Scientist: The target is thioredoxin from Chloroflexota, and residues are numbered along each chain as shown.
Target sequence: MVAELNHISDDTFEAQVIEAEQPVLVDFGADWCHPCRQLDPIVSELADELHGKVKVAKFNIDTNMKTPVRYGVMGVPTLILFINGEDRERVIGYQSKKRILAQLEPHLKQS
Starting binder, a 63-residue minibinder: QKLSYNEFPRGLSRRERVAFIIKEIEERLKGPMSPDERKKAIAALKKYYKMMEEIEEEEKKKQ

Co-folded model of the target and the binder:
Amino acid sequence: MVAELNHISDDTFEAQVIEAEQPVLVDFGADWCHPCRQLDPIVSELADELHGKVKVAKFNIDTNMKTPVRYGVMGVPTLILFINGEDRERVIGYQSKKRILAQLEPHLKQS
Amino acid sequence: QKLSYNEFPRGLSRRERVAFIIKEIEERLKGPMSPDERKKAIAALKKYYKMMEEIEEEEKKKQ
């Protein structure tokens, strides 16, 4: 059973991402975004593989507009890795799990 | 100390970032979408248009 991913909003972003003690990978998407649907199973697999190491969560830019503007999310899907409240890496557009992990890995090994 | 994506990633202003989001939605609306996706995209676009108006009003007050 694939775990349901948490949805983060403008109101919860500070507590759940900025103040988080472990890295957080946020999947910025939208309901009208077909590539976002193609990425969903990959994001779920990432959540399972990184469980306990990186929190993986979803964010809908249509109902929460402040955060995407604040962080310069100009298209969807966009994945952003936050570590200690700072955006450290982003993956723009649809990409395979392998390529996503390759982009995230250097930031996770620094602990 | 670090100029990160937190405030000004790549030097774009709030107005410019909102403009890019608006353009993304407008471009998607030009292509194929289900009726439900189109309805949601139009609703989102209206919200971002409103945000743009608010930003432009704030900028006018500073002049």
Nothing here is measured in a lab: the structures are computed, and each effect is called from a structure prediction model's score for the interface. The first mutant carries Asn6Leu/Glu37Asn/Tyr48Leu, with position 6 in the binder's helix 1 and the other two in helix 3. How does it do?

Colleague: It scores below the baseline, which stays as the starting design. There, binder Tyr48 hydrogen-bonds to the backbone of target Ile61 and rests on Met65, Glu37 lies against Trp32, and Asn6 only grazes Asp87. The mutant gets no trustworthy pose, so its new contacts can't be read. One likely factor is that leucine's side chain cannot replace the hydrogen bond of Tyr48, but three substitutions share the loss.

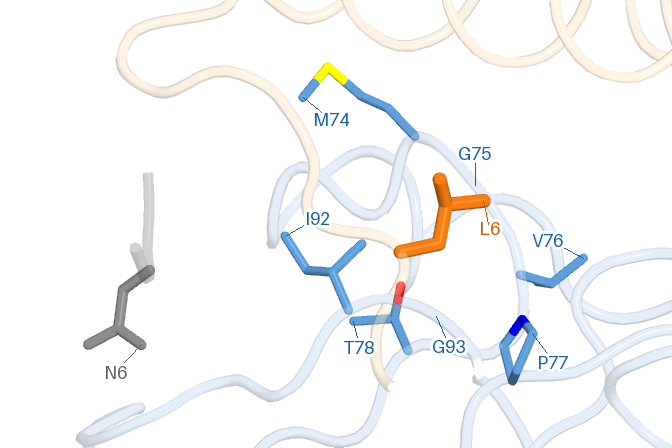
Asn6Leu, with the mutant laid onto the earlier design's pose (old side chain gray, new one orange, target blue), near target Met74, Val76 and Ile92. These views use one predicted model apiece and draw its polar contacts as dashes; some don't hold up in repeat predictions, and the text doesn't count them.

Scientist: Next is Ala44Gly/Tyr48Glu, both in helix 3. What happens?

Colleague: Computed binding goes down by a wide margin. In the baseline, Ala44 sits against target Asp62, close to where Tyr48 meets Ile61 and Met65. Glutamate swaps an aromatic ring for a negative charge, which probably suits Met65 poorly and adds charge near Asp62. The predicted placement is too uncertain to show what replaces the old contacts.

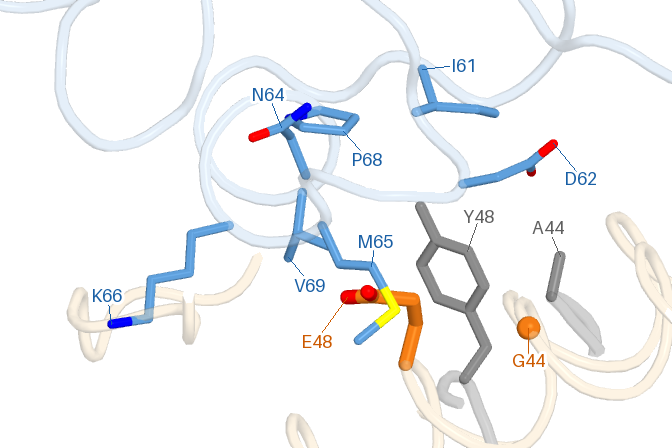
Tyr48Glu and Ala44Gly, laid onto the earlier design's pose, with target Ile61, Asp62 and Met65.

Scientist: And Arg17Tyr/Phe20Val in helix 2, together with Ala44Leu in helix 3?

Colleague: That is a much poorer predicted binder. Baseline Arg17 hydrogen-bonds to the backbone of target Val69 and Arg70 and packs along Val69 and Gly72, while Phe20 covers Met74. Valine is smaller than phenylalanine and may cover Met74 less well. The model commits to no pose, so the blame can't be divided among the three.

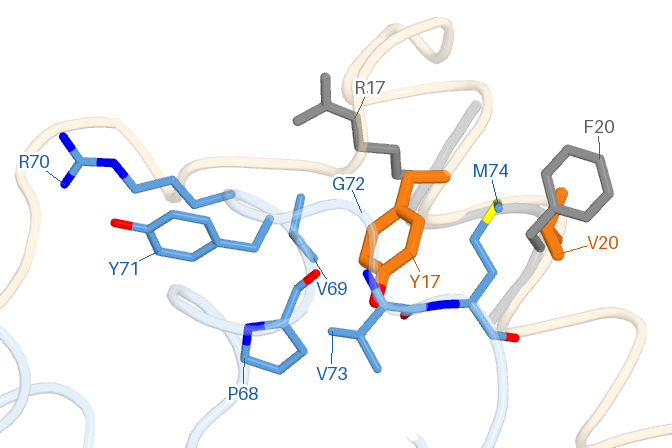
Arg17Tyr and Phe20Val, laid onto the earlier design's pose, with target Val69, Arg70, Gly72 and Met74.

Scientist: Then Phe20Met/Glu24Ser/Ala44His, the first two in helix 2 and the last in helix 3?

Colleague: A predicted loss, though not among the large ones. Phe20 gives up its aromatic ring over target Met74, Glu24 loses its charge beside Gly75, and Ala44 becomes bulkier next to Asp62. The extra size at position 44 may be hard to fit, but without a dependable pose that remains a guess.

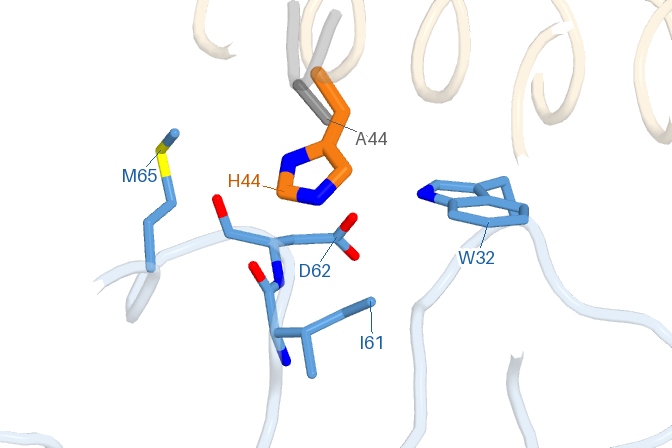
Ala44His, with target Trp32, Ile61, Asp62 and Met65.

Scientist: What about two conservative changes in helix 2, Arg17Lys/Ile25Val?

Colleague: Computed binding drops sharply, conservative or not. Lysine keeps the positive charge of Arg17, so charge alone may not be what counts against the backbone of target Val69 and Arg70. Ile25Val also trims a side chain that rests on Trp32, and the pair can't be separated. Again no reliable pose emerges.

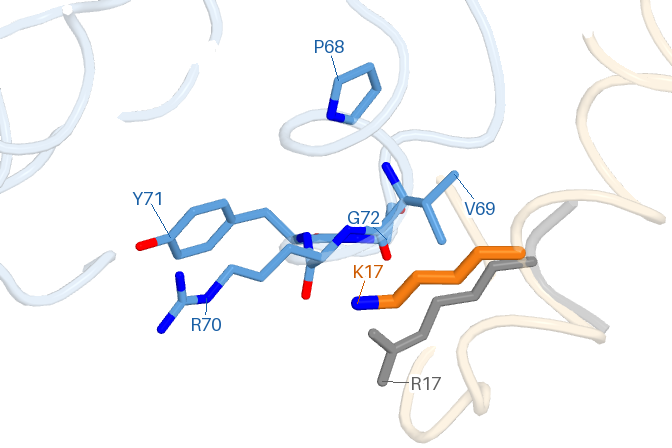
Arg17Lys, laid onto the earlier design's pose, with target Val69, Arg70 and Gly72.

Scientist: Now Asn6His in helix 1 with Phe20Met/Ile25Phe in helix 2?

Colleague: This mutant lands far below the baseline. Ile25 touches target Trp32 and Phe20 touches Met74, so two nonpolar contacts change shape at once while Asn6, near Asp87, gains a ring. Phenylalanine is larger than isoleucine and may crowd Trp32. The prediction gives no firm geometry to test that.

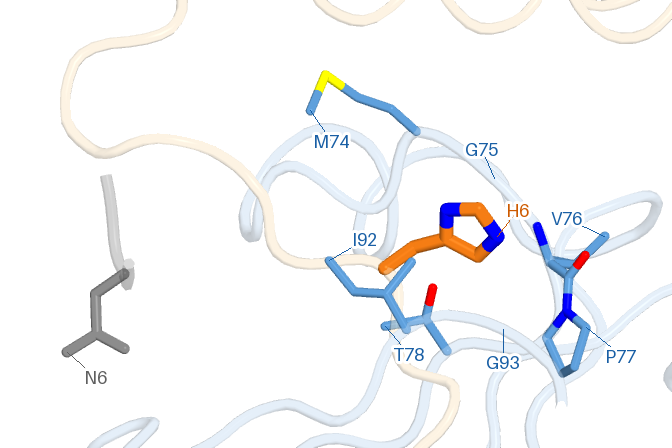
Asn6His, laid onto the earlier design's pose, near target Met74, Val76 and Ile92.

Scientist: Val18Met in helix 2 and Ala41Val in helix 3: how do they fare?

Colleague: Badly: a large predicted loss. Val18 packs on target Val69 and Ala41 on Trp32. Both replacements are bigger, so a tight fit at one or both places may be disturbed. Which one matters more is unknown, as the modelled pose is not dependable.

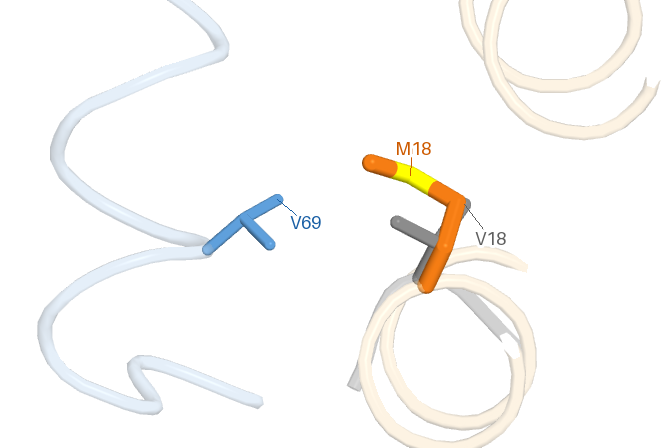
Val18Met, laid onto the earlier design's pose, with target Val69.

Scientist: Next, Ser4Lys in the loop before helix 1, Asn6Leu in helix 1 and Arg17Ser in helix 2?

Colleague: Far poorer than the baseline in computed binding. Ser4 has no steady contact with the target, and Asn6 has only a slight one with Asp87. Arg17 has the most to lose: serine is uncharged and much shorter, so it probably cannot span the same stretch from Val69 to Gly72. No confident placement backs this up, and the other two substitutions may contribute.

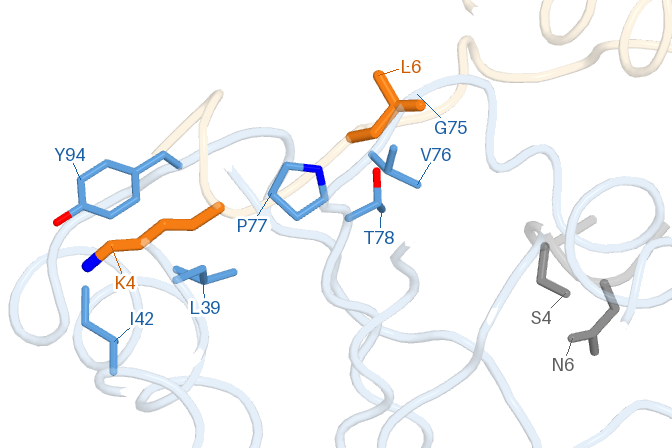
Asn6Leu and Ser4Lys, laid onto the earlier design's pose, near target Leu39, Ile42, Val76 and Tyr94.

Scientist: Consider Pro9Phe in helix 1, Arg28Phe in helix 2 and Lys40Met in helix 3.

Colleague: This one is a better predicted binder, and all three substitutions carry forward into a new baseline. Arg28 used to pack on target Trp32 and hydrogen-bond to the backbone of Val76; Phe28 gives up that bond but spreads over Trp32, Cys33, Pro35 and Val76. Phe9 now packs on Tyr71, Gly72 and Arg90, which Pro9 merely brushed, and Met40 adds Trp32 to its contact with Asp31. Elsewhere, binder Glu37 forms a salt bridge with target Arg37, and Glu24 bonds to the backbone of Val76. More nonpolar surface against Trp32 is a plausible reason for the gain.

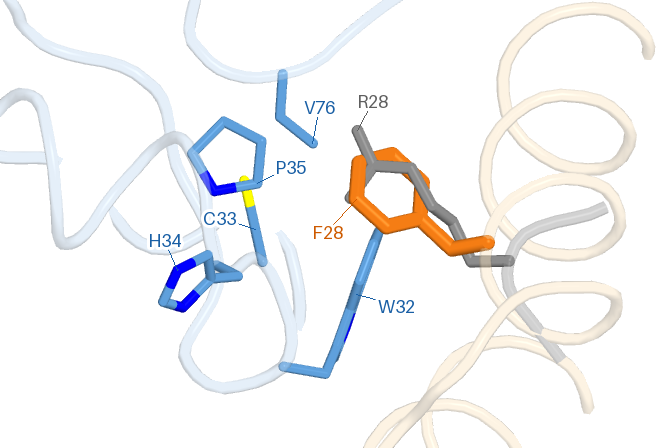
Arg28Phe, with target Trp32, Cys33, Pro35 and Val76.

Scientist: On that baseline, what does Asn6Pro/Arg17Gln/Phe28Trp do?

Colleague: It scores far below. In the new baseline, Asn6 hydrogen-bonds to target Arg90 and to the backbone of Asp87, and proline's side chain can do neither. Gln17 also loses the charge of arginine, and Trp28 is bulkier than phenylalanine beside Trp32 and Pro35. Any of these could hurt, and the pose is too unsure to choose among them.

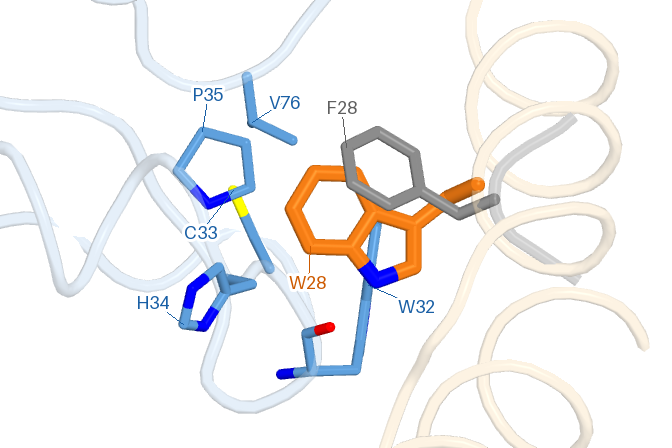
Phe28Trp, laid onto the earlier design's pose, with target Trp32, Cys33, Pro35 and Val76.

Scientist: And Asn6Leu/Arg10Gln in helix 1 with Glu24Gln in helix 2?

Colleague: Another large predicted loss, this time with contacts that can be read. Leu6 drops both of Asn6's hydrogen bonds and only skims target Arg70 and Tyr71. Gln24 keeps its bond to the backbone of Val76 but moves from Gly75 to Trp32. The whole pose shifts: Glu37 picks up His34 and Tyr48 picks up Asp62, while Arg17 loses its bond to the backbone of Val69. The loss of polar contacts at position 6 probably matters, though not provably alone.

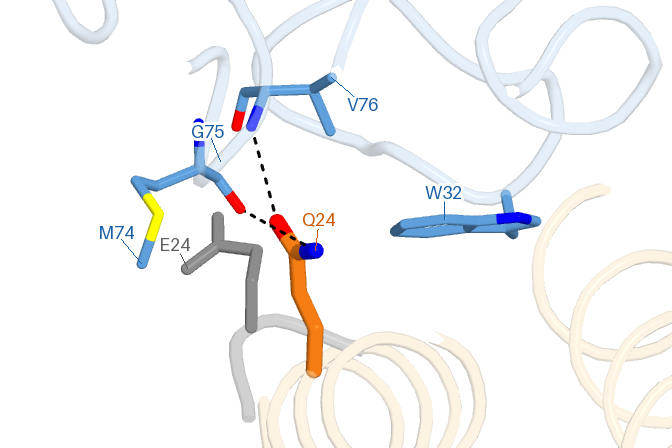
Glu24Gln, with target Trp32, Met74, Gly75 and Val76.

Scientist: How about Arg17Trp/Phe20Tyr/Phe28His, all in helix 2?

Colleague: Computed binding is about level with the baseline, which therefore stays. Trp17 swaps arginine's contacts for broad packing on target Ile61, Met65, Pro68 and Val69, plus a hydrogen bond to the backbone of Val73. Tyr20 still covers Met74, and His28 keeps Trp32, Cys33 and Pro35 but not Val76. The pose shifts, with Glu37 gaining His34 while Val18 leaves Val69. Gains and losses seem to offset each other.

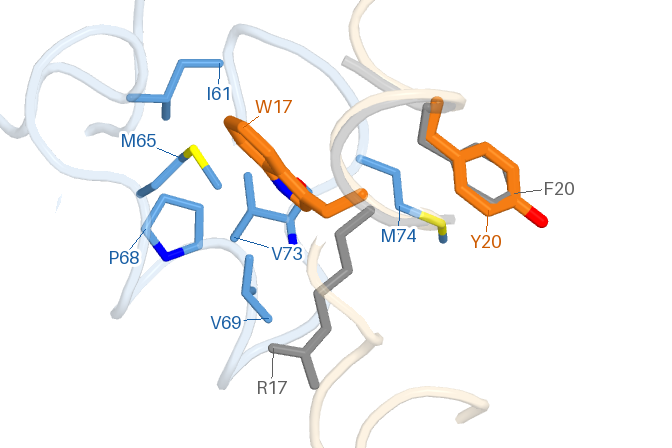
Arg17Trp and Phe20Tyr, with the old binder laid onto the new pose and target Ile61, Met65, Val69 and Met74.

Scientist: Asn6Thr/Phe28His, in helices 1 and 2?

Colleague: A poorer predicted binder. Thr6 is polar but shorter than asparagine, and it barely reaches target Asp87 and Arg90, with the hydrogen bonds gone. His28 keeps only Trp32 of Phe28's four contacts. Both ends of the interface thin out, which fits the drop.

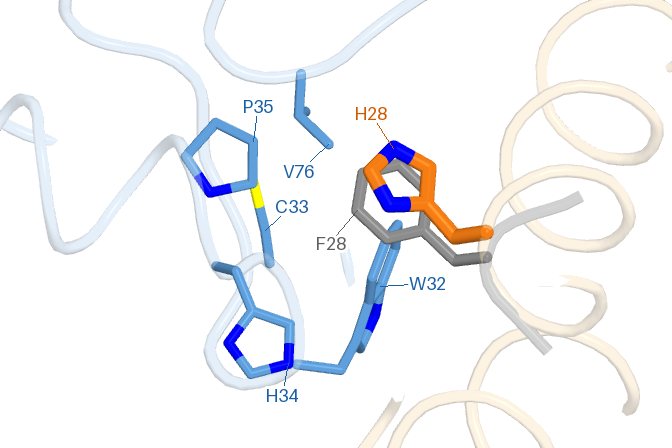
Phe28His, with target Trp32, Cys33, Pro35 and Val76.

Scientist: Then Arg10Phe in helix 1 with Glu37Asn/Tyr48Glu in helix 3?

Colleague: Down again, and heavily. Asn37 has no charge with which to keep the salt bridge to target Arg37, and Glu48 loses the ring that rests on Met65. Arg10 merely grazes Asp87 in the baseline, yet Phe10 removes a positive charge near that acid. The pose is unreliable, so these stay joint suspects.

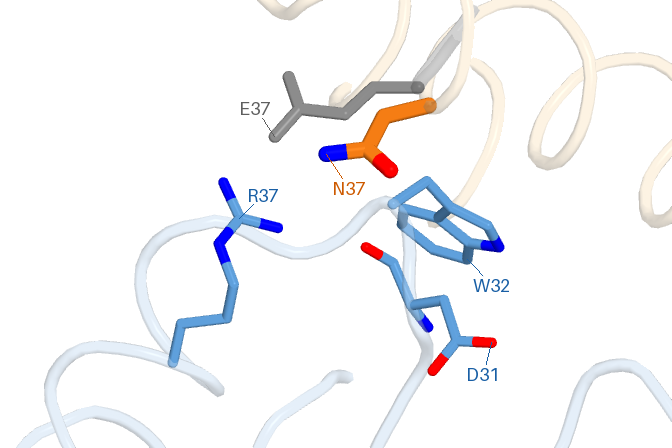
Glu37Asn, laid onto the earlier design's pose, with target Asp31, Trp32 and Arg37.

Scientist: What of Phe9Ala in helix 1 with Glu24Asp/Phe28His in helix 2?

Colleague: Computed binding goes up, and the baseline now takes on Ala9, Asp24 and His28. Ala9 keeps only target Gly72, while Asp24 holds both Gly75 and its bond to the backbone of Val76. His28 packs on Trp32 and Pro35 and hydrogen-bonds to the backbone of Val76, something phenylalanine's side chain cannot do. Arg10 also bonds to the backbone of Asp87, and Glu37 trades its salt bridge with Arg37 for a bond to His34. The added polar contacts may outweigh the lost packing.

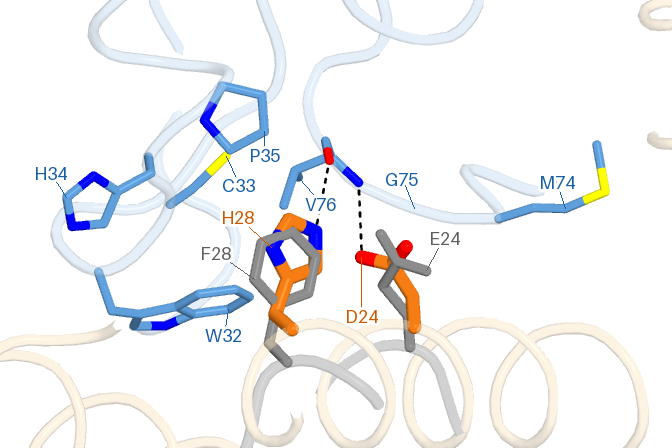
Phe28His and Glu24Asp, with target Trp32, Pro35, Gly75 and Val76.

Scientist: Tyr5Phe in helix 1 with Ala44Gly/Tyr48Met in helix 3?

Colleague: It scores below the baseline. Phe5 keeps Tyr5's contacts with target Arg90 and Ile92, so the readable changes lie in helix 3. Gly44 hardly meets Asp62 and Met65, and Met48 still packs on Met65 but loses the hydrogen bond to the backbone of Ile61. That lost bond is a reasonable suspect, since methionine has no hydroxyl group.

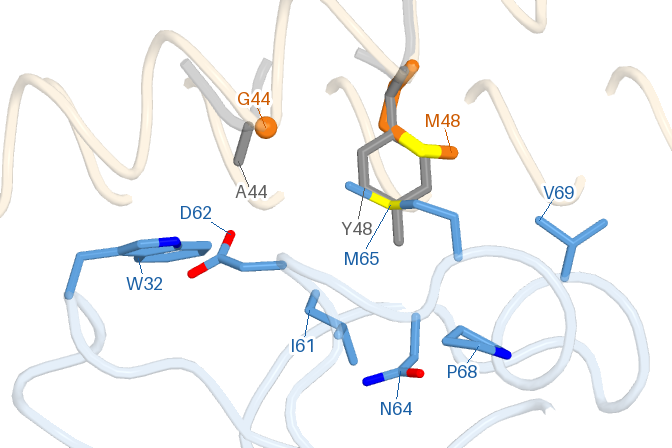
Tyr48Met and Ala44Gly, with target Ile61, Asp62 and Met65.

Scientist: And Tyr5Pro/Phe20Tyr, in helices 1 and 2?

Colleague: A predicted gain, so both substitutions join the baseline. Pro5 keeps target Arg90 but drops Ile92, and Tyr20 stays on Met74 as Phe20 did. His28 even loses Pro35 and its bond to the backbone of Val76. The contacts listed don't explain the improvement.

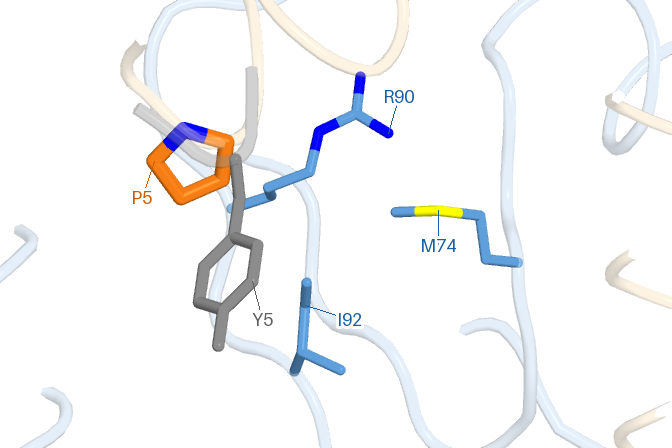
Tyr5Pro, with target Met74, Arg90 and Ile92.

Scientist: So where does the design end up?

Colleague: This last baseline is the best overall, with a computed score far above the start. It differs by Tyr5Pro/Pro9Ala/Phe20Tyr/Glu24Asp/Arg28His/Lys40Met.
Final binder: QKLSPNEFARGLSRRERVAYIIKDIEEHLKGPMSPDERKMAIAALKKYYKMMEEIEEEEKKKQ

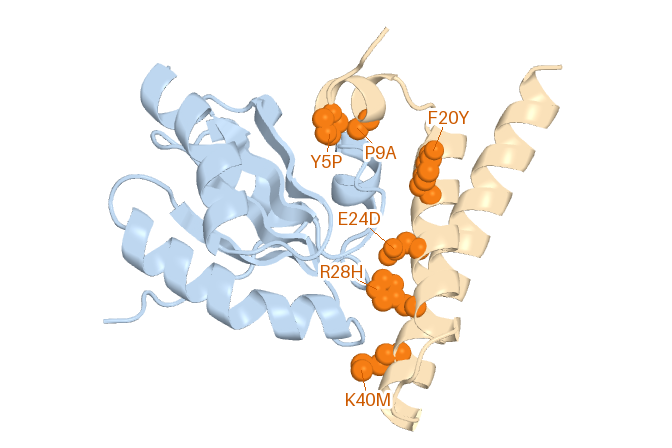
The whole final complex, target pale blue and binder pale orange, with the side chains that differ from the start as orange spheres.

Scientist: What does this target want from a binder, then?

Colleague: The predictions favor a mostly nonpolar face with well-placed polar anchors. No substitution was tried alone, so each lesson is a tendency.

At position 17, they favor arginine, reaching the backbone of target Val69 and Arg70. Lysine, glutamine, serine and tyrosine all appear in large losses; tryptophan breaks even, but in a shifted pose. At 48, tyrosine serves both Ile61 and Met65, and leucine, methionine and glutamate each come with a loss. At 6, asparagine suits Asp87 and Arg90, and every replacement tried accompanies a drop.

Around Trp32, the favored side chains are Ile25, Ala41 and a moderate ring at 28. Phenylalanine and then histidine appear there in gains, though histidine also appears in a loss, and tryptophan in a large one. Over Met74, position 20 favors an aromatic ring, tyrosine or phenylalanine, over valine or methionine. Near Gly75 and Val76, position 24 favors an acid: aspartate comes with a gain, serine and glutamine with losses.

Small is favored at 44, beside Asp62, but not too small: alanine outlasts glycine, leucine and histidine. Position 9 needs little bulk, as alanine follows phenylalanine in a gain.

What to avoid, then, is trading away the anchors at 6, 17 and 48, putting a negative charge at 48, or enlarging the snug contacts at 18, 25 and 41. Whether any of this holds for real binding is still unknown.